# Editing a nanobody against a minor capsid protein

The target is a minor capsid protein, or possibly one domain of it. Its site consists mostly of β-strands, with a neighbouring loop, and mixes aromatic, aliphatic and polar side chains.

Target sequence: MIQDYFVNECKAAYPELEWSVDYYEGAGNKGVVYLEQGDPPENYDVGWRYPYYMFFIRSEDFYRAEQIAYSIFERFNKRLKERFTTTDGQVYDIIFIEASSDVNRLGVREGCMEYTVNFKATLQKIQ

Starting nanobody (VHH): QVQLVESGGGLVQAGGSLRLSCAASGFTRRINYMGWYRQAPGKEREFVAAINWEYGFAYYADSVKGRFTISRDNAKNTVYLQMNSLKPEDTAVYYCAVRTRYFSEDPEDWDYWGQGTQVTVSS

Predicted structure:
Amino acid sequence: MIQDYFVNECKAAYPELEWSVDYYEGAGNKGVVYLEQGDPPENYDVGWRYPYYMFFIRSEDFYRAEQIAYSIFERFNKRLKERFTTTDGQVYDIIFIEASSDVNRLGVREGCMEYTVNFKATLQKIQ
Amino acid sequence: QVQLVESGGGLVQAGGSLRLSCAASGFTRRINYMGWYRQAPGKEREFVAAINWEYGFAYYADSVKGRFTISRDNAKNTVYLQMNSLKPEDTAVYYCAVRTRYFSEDPEDWDYWGQGTQVTVSS
Repeated sequence: MIQDYFVNECKAAYPELEWSVDYYEGAGNKGVVYLEQGDPPENYDVGWRYPYYMFFIRSEDFYRAEQIAYSIFERFNKRLKERFTTTDGQVYDIIFIEASSDVNRLGVREGCMEYTVNFKATLQKIQ
Repeated sequence: QVQLVESGGGLVQAGGSLRLSCAASGFTRRINYMGWYRQAPGKEREFVAAINWEYGFAYYADSVKGRFTISRDNAKNTVYLQMNSLKPEDTAVYYCAVRTRYFSEDPEDWDYWGQGTQVTVSS
């Protein structure tokens, strides 16, 4: 899964959050990368993808939650031309990653401050 | 045909509450976001709230944070706006909207719109 590209980097950079893909369970300090429905592949060749990704983070440390959210924004916004191999061996070129909005503060829920950071990606699947 | 049907508008005293509903039908592409906009006389249409359809994350304009709560029922294709602590400044026509792409607060980016429901807050 392409979300592993994001999660692998975030685990290293923000180890105080428990990182997952597409859902989380339990209470506490979480980071999640969700896949959203992206733009359709028009009349193009096989391998072009335009997915959207939403990062969700929550932390009991409200100041740290804010720092992480803005750090994610700056880390991945305008990222160019990187090659990624998924766990099942599929190879993608990450052509461009762009934030689709500013950092969103959702507010306090269950003792944690919550944020989203949203991106659109242009990917090319390599044979 | 895509349809968005709002309900729940009306007249309420300042400090009161209203709950708006919007039922969506006729969609062939997955909904990414549903939201609410409002337009007061002589003003431009402004963002109020949106909800990520699949995951349920909610977004609010600063002017309504803490007072309004957006929610959804995916099984009924219905979004709700619970409006508490209403002020005369909240008086407007409220429009339901659907977006089938990434999140945006710009009304020109939203794909489908309801007819609107009037909310009037008297002092």

Each chain is numbered sequentially, without an antibody numbering scheme. All structures and rankings here are predictions, untested by experiment. Each mutant is made from, and compared with, the best design so far, called the template. Edited residues always belong to the nanobody, whose binding loops are CDR1, CDR2 and CDR3.

1. Arg99Asn and Arg101Gly remove two CDR3 charges. Arg99 has no lasting target contact, while Arg101 forms a salt bridge with target Asp39 and both packs against and hydrogen-bonds to Tyr52. The mutant ranks far lower, with no reliable pose. Losing the Arg101 side chain is the likelier cause, though neither edit is isolated.

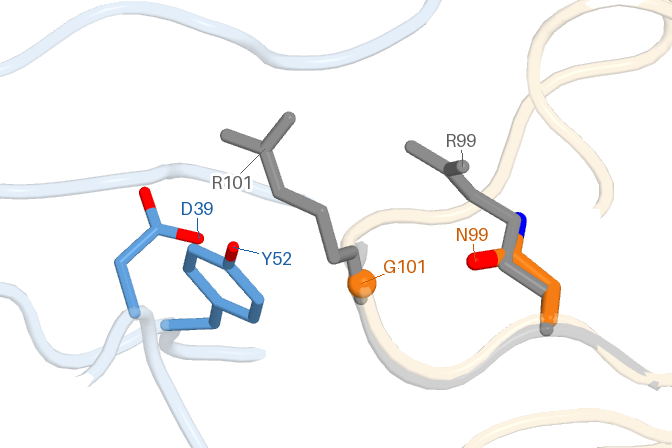
Arg101Gly and Arg99Asn are overlaid on the template's pose near target Asp39 and Tyr52, with old side chains gray, new ones orange and target residues blue. The close-ups each come from a single predicted structure, whose polar contacts are dashed; the text goes by what most predictions agree on, which may be fewer bonds.

2. Asn32Lys replaces a CDR1 residue hydrogen-bonded to target Gln37, and Arg101Gln neutralizes the partner of target Asp39. This pair ranks much lower and cannot be placed confidently. Lysine may be too long for asparagine's bonds, and glutamine lacks arginine's reach.

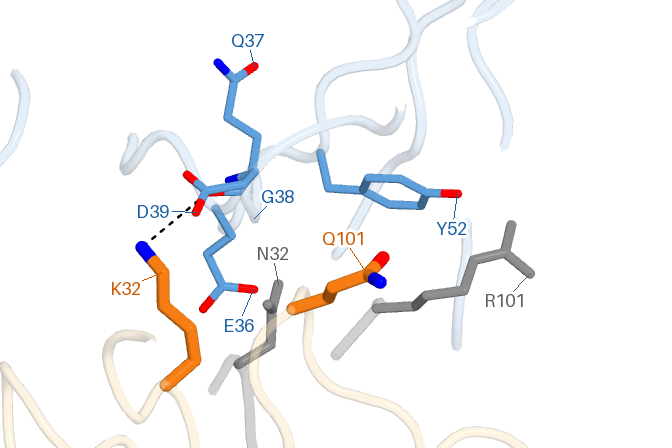
Asn32Lys and Arg101Gln appear beside target Gln37, Asp39 and Tyr52.

3. Tyr55Phe removes a hydroxyl in CDR2, and Phe103Tyr adds one in CDR3. Tyr55 lies against target Tyr34 and Met54 and hydrogen-bonds to the Leu35 backbone; Phe103 only grazes target Ser100, Ser101 and Asn104. The mutant ranks higher and becomes the template. In a shifted pose, Phe55 nestles among target Tyr23, Tyr24, Val32, Tyr34, Met54 and Phe56, its backbone bonding to Arg109, while Tyr103 brushes target Glu36. Nanobody Arg30 and Asn32 trade hydrogen bonds with target Gln37 for ones with Tyr34 and Glu36, respectively. A ring without a hydroxyl plausibly suits this largely hydrophobic pocket, but either edit may contribute.

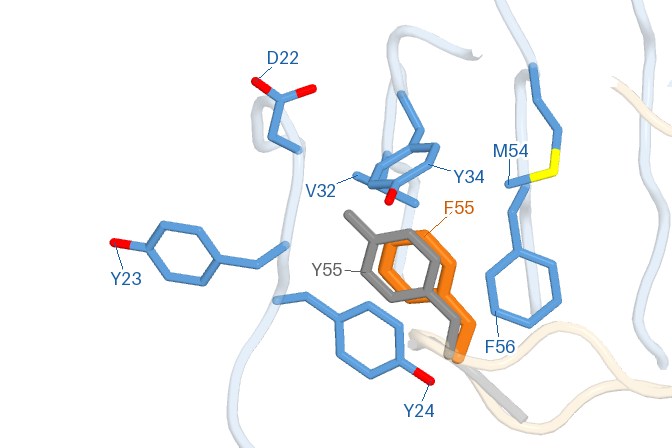
Tyr55Phe is shown among target Tyr23, Tyr24, Val32, Tyr34, Met54 and Phe56, with the old binder overlaid on the new pose.

4. Phe55Ile replaces that pocket ring, and Phe57Thr replaces a CDR2 ring resting on target Met54, Phe56, Leu106 and Thr116. The result ranks far lower, without a dependable pose. Short, branched side chains probably cannot cover the same nonpolar surface.

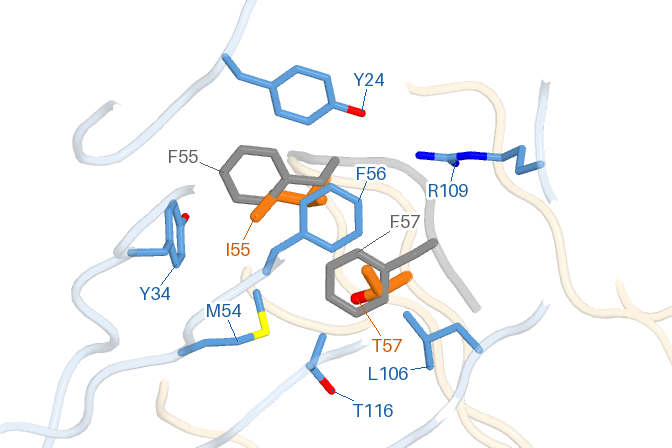
Phe55Ile and Phe57Thr appear with target Tyr34, Met54, Phe56 and Leu106.

5. Phe57Trp enlarges the ring over target Met54 and Leu106. Arg101Ser shortens a residue that now lies against target Gln37 and pairs with Asp39. Together they rank much lower, and the pose is uncertain. Crowding by tryptophan or lost arginine contacts could each be responsible.

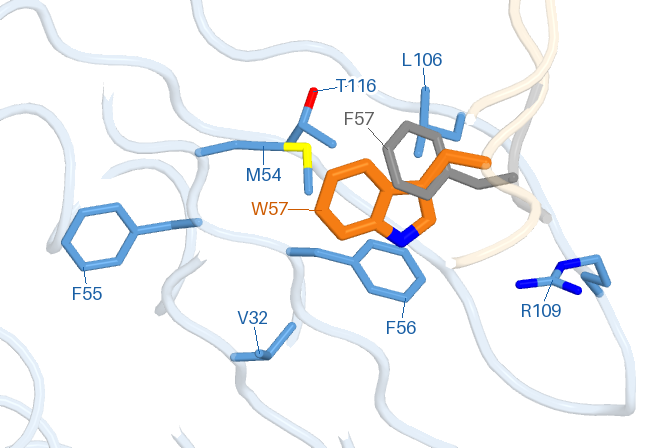
Phe57Trp is overlaid on the template's pose near target Met54, Phe56, Leu106 and Thr116.

6. Arg101Gln removes the charge facing target Asp39, and Tyr102Trp enlarges its CDR3 neighbour. Tyr102 contacts target Glu36, Gly38, Asp39 and Tyr52, hydrogen-bonding to Asp39 and, backbone to backbone, Gln37. The mutant ranks far lower. Gln101 bonds to the target's Asp39 backbone, and Trp102 rests on target Glu36, Gln37, Gly38 and Tyr52. These contacts apparently do not make up for the lost polar interactions.

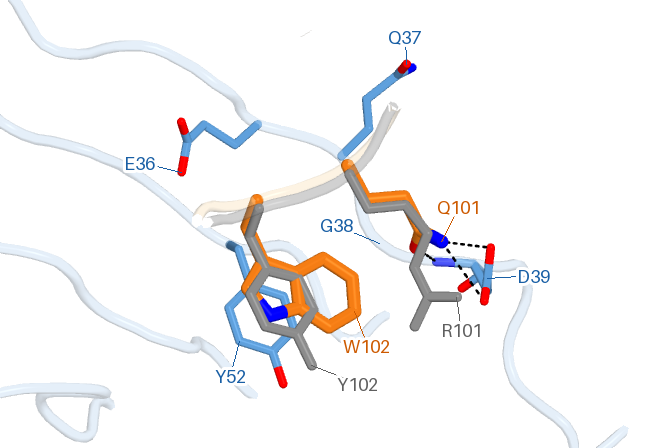
Arg101Gln and Tyr102Trp appear beside target Glu36 through Asp39 and Tyr52.

7. Tyr59Ser removes a CDR2 ring that covers target Asn104 and Leu106 and hydrogen-bonds to Thr116. Thr100Asn alters a CDR3 residue that skims target Gln37. The ranking is far lower, and no convincing pose emerges. Serine keeps a hydroxyl but probably cannot reach tyrosine's partners.

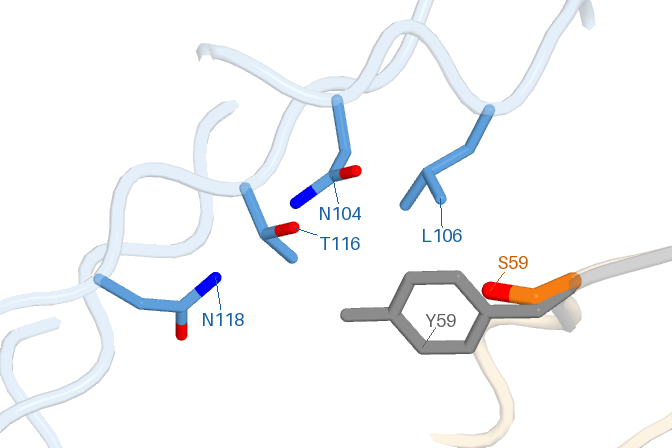
Tyr59Ser is overlaid on the template's pose near target Asn104, Leu106 and Thr116.

8. Phe55His changes the ring in the target's aromatic pocket, while Tyr59Met changes the one over target Leu106. This mutant ranks much lower, its placement unresolved. Histidine may be too polar for the pocket, and methionine lacks the hydroxyl that bonds to target Thr116.

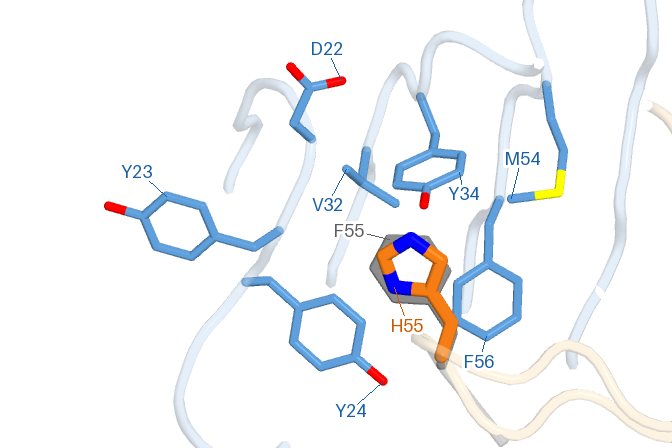
Phe55His is overlaid on the template's pose among target Tyr23, Tyr24, Tyr34 and Phe56.

9. Tyr102Phe removes the hydroxyl from a residue bonded to target Asp39, and Tyr103Lys puts a charge where tyrosine brushes target Glu36. The pair ranks far lower and yields no trustworthy pose. The missing hydrogen bond or a changed CDR3 shape might explain it.

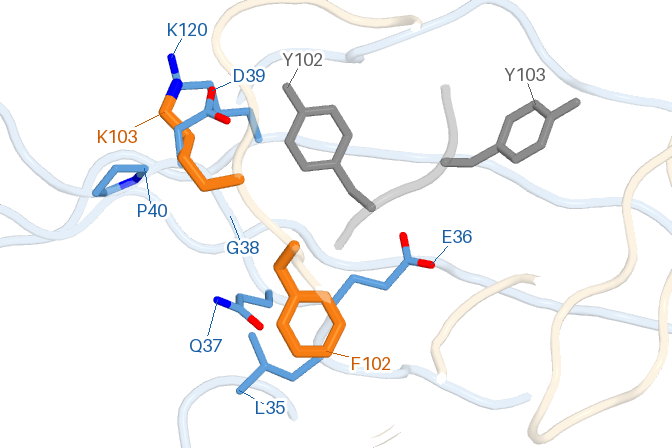
Tyr102Phe and Tyr103Lys are overlaid on the template's pose near target Glu36, Gln37 and Asp39.

10. Tyr33Arg replaces a CDR1 ring that leans on and hydrogen-bonds to target Glu36. Asn52Gly strips a CDR2 side chain lightly touching target Glu36 and Met54. These edits rank far lower, with no settled pose. Although arginine could pair with glutamate, it may not reproduce the ring's fit, and glycine may loosen CDR2.

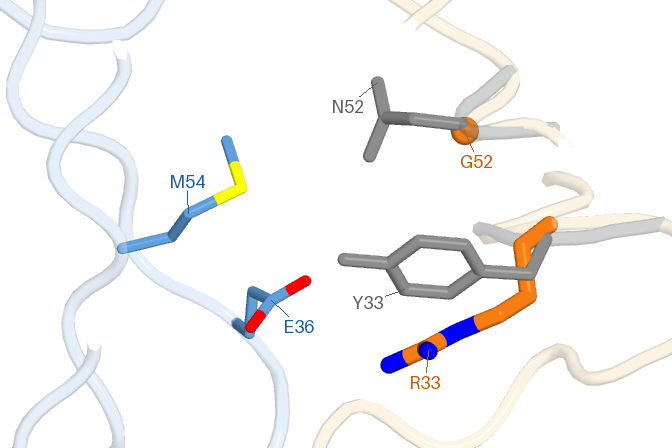
Tyr33Arg and Asn52Gly are overlaid on the template's pose near target Glu36 and Met54.

11. Thr100Lys and Tyr103Arg add positive charges at positions that only graze target Gln37 and Glu36, respectively. The mutant ranks much lower and has no reliable placement. Such slight original contacts do not explain the drop.

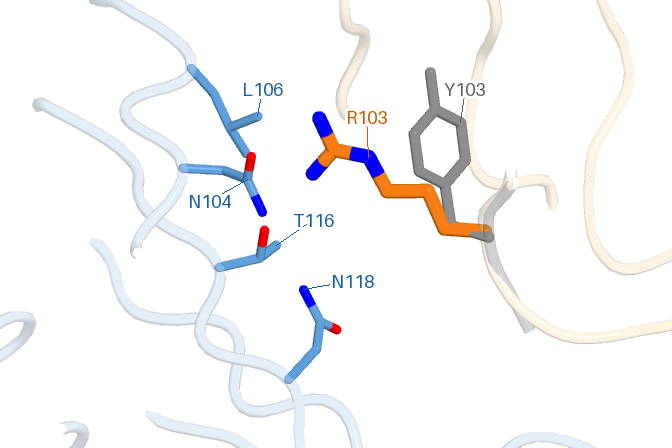
Tyr103Arg is overlaid on the template's pose near target Asn104, Leu106, Thr116 and Asn118.

12. Phe55Trp enlarges the ring in the target's pocket, and Arg101Glu reverses the charge facing target Asp39. The combination ranks far lower, leaving the pose in doubt. Tryptophan may overfill the pocket, and glutamate may be repelled by the aspartate.

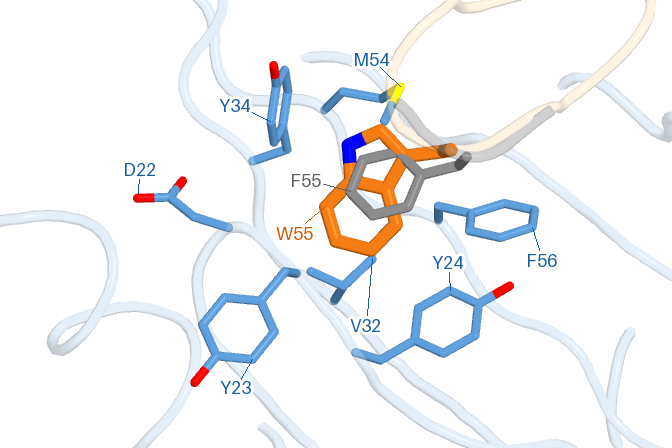
Phe55Trp is overlaid on the template's pose among target Tyr23, Tyr24, Tyr34 and Phe56.

13. Asn32Asp alters the hydrogen-bond partner of target Glu36, and Gly56Ile adds bulk where CDR2 just meets target Arg109. This design ranks much lower and cannot be positioned with confidence. Two acids would probably repel, and isoleucine could strain the loop.

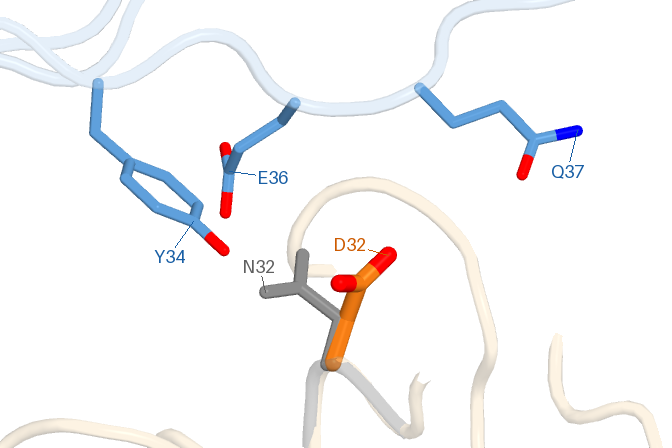
Asn32Asp is overlaid on the template's pose near target Tyr34, Glu36 and Gln37.

14. Ala58Ile enlarges a CDR2 residue in slight contact with target Leu106, while Tyr102Arg replaces the ring against target Asp39 and Tyr52. The mutant ranks far lower, lacking a credible pose. Isoleucine might crowd CDR2, or arginine's broad charged tip might fit poorly.

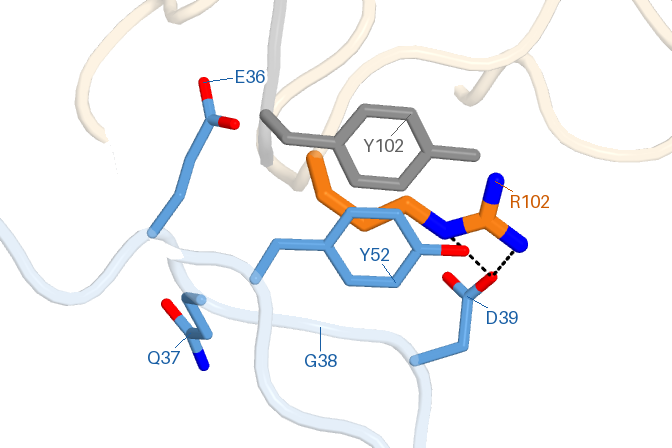
Tyr102Arg appears with target Glu36 through Asp39 and Tyr52.

15. Arg99Asn changes a residue with no lasting target contact, and Tyr102Lys replaces the ring touching target Glu36 through Asp39 and Tyr52. Ranking higher, this mutant becomes the template. Asn99 still has no steady partner, while Lys102 lies along target Gln37 and Tyr52 and keeps a backbone hydrogen bond to Gln37. Nanobody Arg30 gains a bond to the target's Leu35 backbone, and nanobody Asn32 swaps the target's Glu36 side chain for its backbone and Tyr34. Nanobody Arg101 loses its salt bridge, so that pairing looks dispensable here. Better seating of CDR1 may explain the gain, which cannot be assigned to either edit alone.

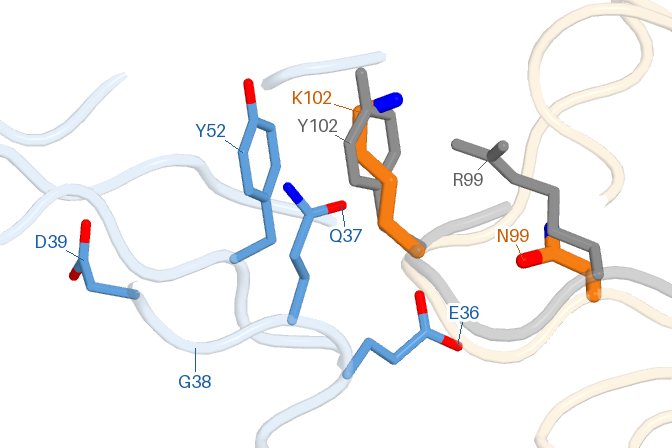
Tyr102Lys and Arg99Asn appear with target Glu36 through Asp39 and Tyr52.

16. Arg101His shortens a residue now resting only on target Gln37, and Tyr103Arg replaces one whose backbone now bonds to target Glu36. The result ranks far lower. His101 still meets target Gln37, but Arg103 merely skims target Glu36 and Asn104. Although nanobody Gly56 gains a backbone bond to target Arg109, nanobody Phe55 loses its packing with target Tyr23, as does nanobody Tyr59 with target Asn104 and Leu106. These CDR3 edits seem to unseat CDR2.

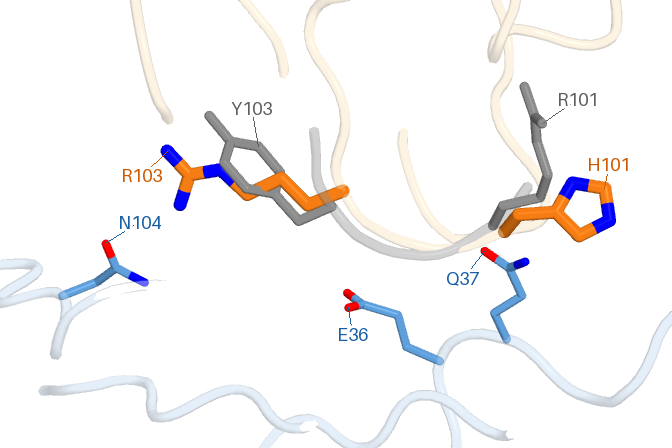
Arg101His and Tyr103Arg appear beside target Glu36, Gln37 and Asn104.

17. Arg30Phe replaces a CDR1 residue that lies on target Tyr34 and hydrogen-bonds to it and the Leu35 backbone. Phe57Asp replaces the ring over target Met54, Phe56, Leu106 and Thr116. The mutant ranks much lower, with no dependable pose. Burying an acid in that patch is probably costly, and a phenyl ring cannot supply arginine's hydrogen bonds.

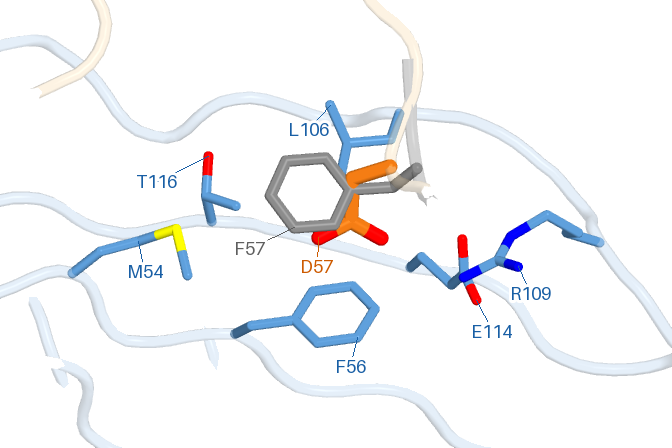
Phe57Asp is overlaid on the template's pose near target Met54, Phe56, Leu106 and Thr116.

The best design is mutant 15, carrying Tyr55Phe, Arg99Asn, Tyr102Lys and Phe103Tyr. It ranks far higher than the start, and its interface is confidently predicted.

Final sequence: QVQLVESGGGLVQAGGSLRLSCAASGFTRRINYMGWYRQAPGKEREFVAAINWEFGFAYYADSVKGRFTISRDNAKNTVYLQMNSLKPEDTAVYYCAVNTRKYSEDPEDWDYWGQGTQVTVSS

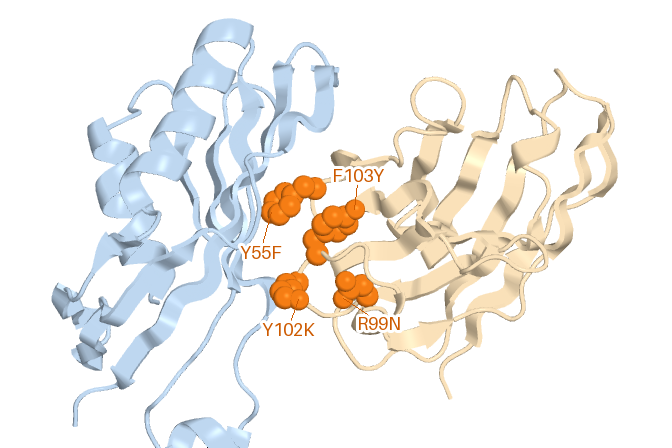
The final complex shows the target in pale blue and the nanobody in pale orange, with side chains that differ from the start as orange spheres.

The predictions favor an aromatic CDR2: Phe55 in the pocket around target Tyr24, Tyr34 and Phe56, Phe57 over target Met54 and Leu106, and Tyr59 reaching target Thr116. In CDR1, they favor hydrogen-bonding side chains, with Arg30, Asn32 and Tyr33 engaging target Tyr34 through Glu36. In CDR3, they favor long, basic Arg101 and Lys102 along target Gln37, beside Tyr103, whose backbone bonds to target Glu36.

Because all edits come in pairs, single-position preferences remain inferences. Still, the predictions argue against shrinking or enlarging the CDR2 rings, putting polar residues at nanobody positions 55 and 57, facing target Glu36 or Asp39 with an acid, replacing nanobody Arg101, or making nanobody position 103 basic.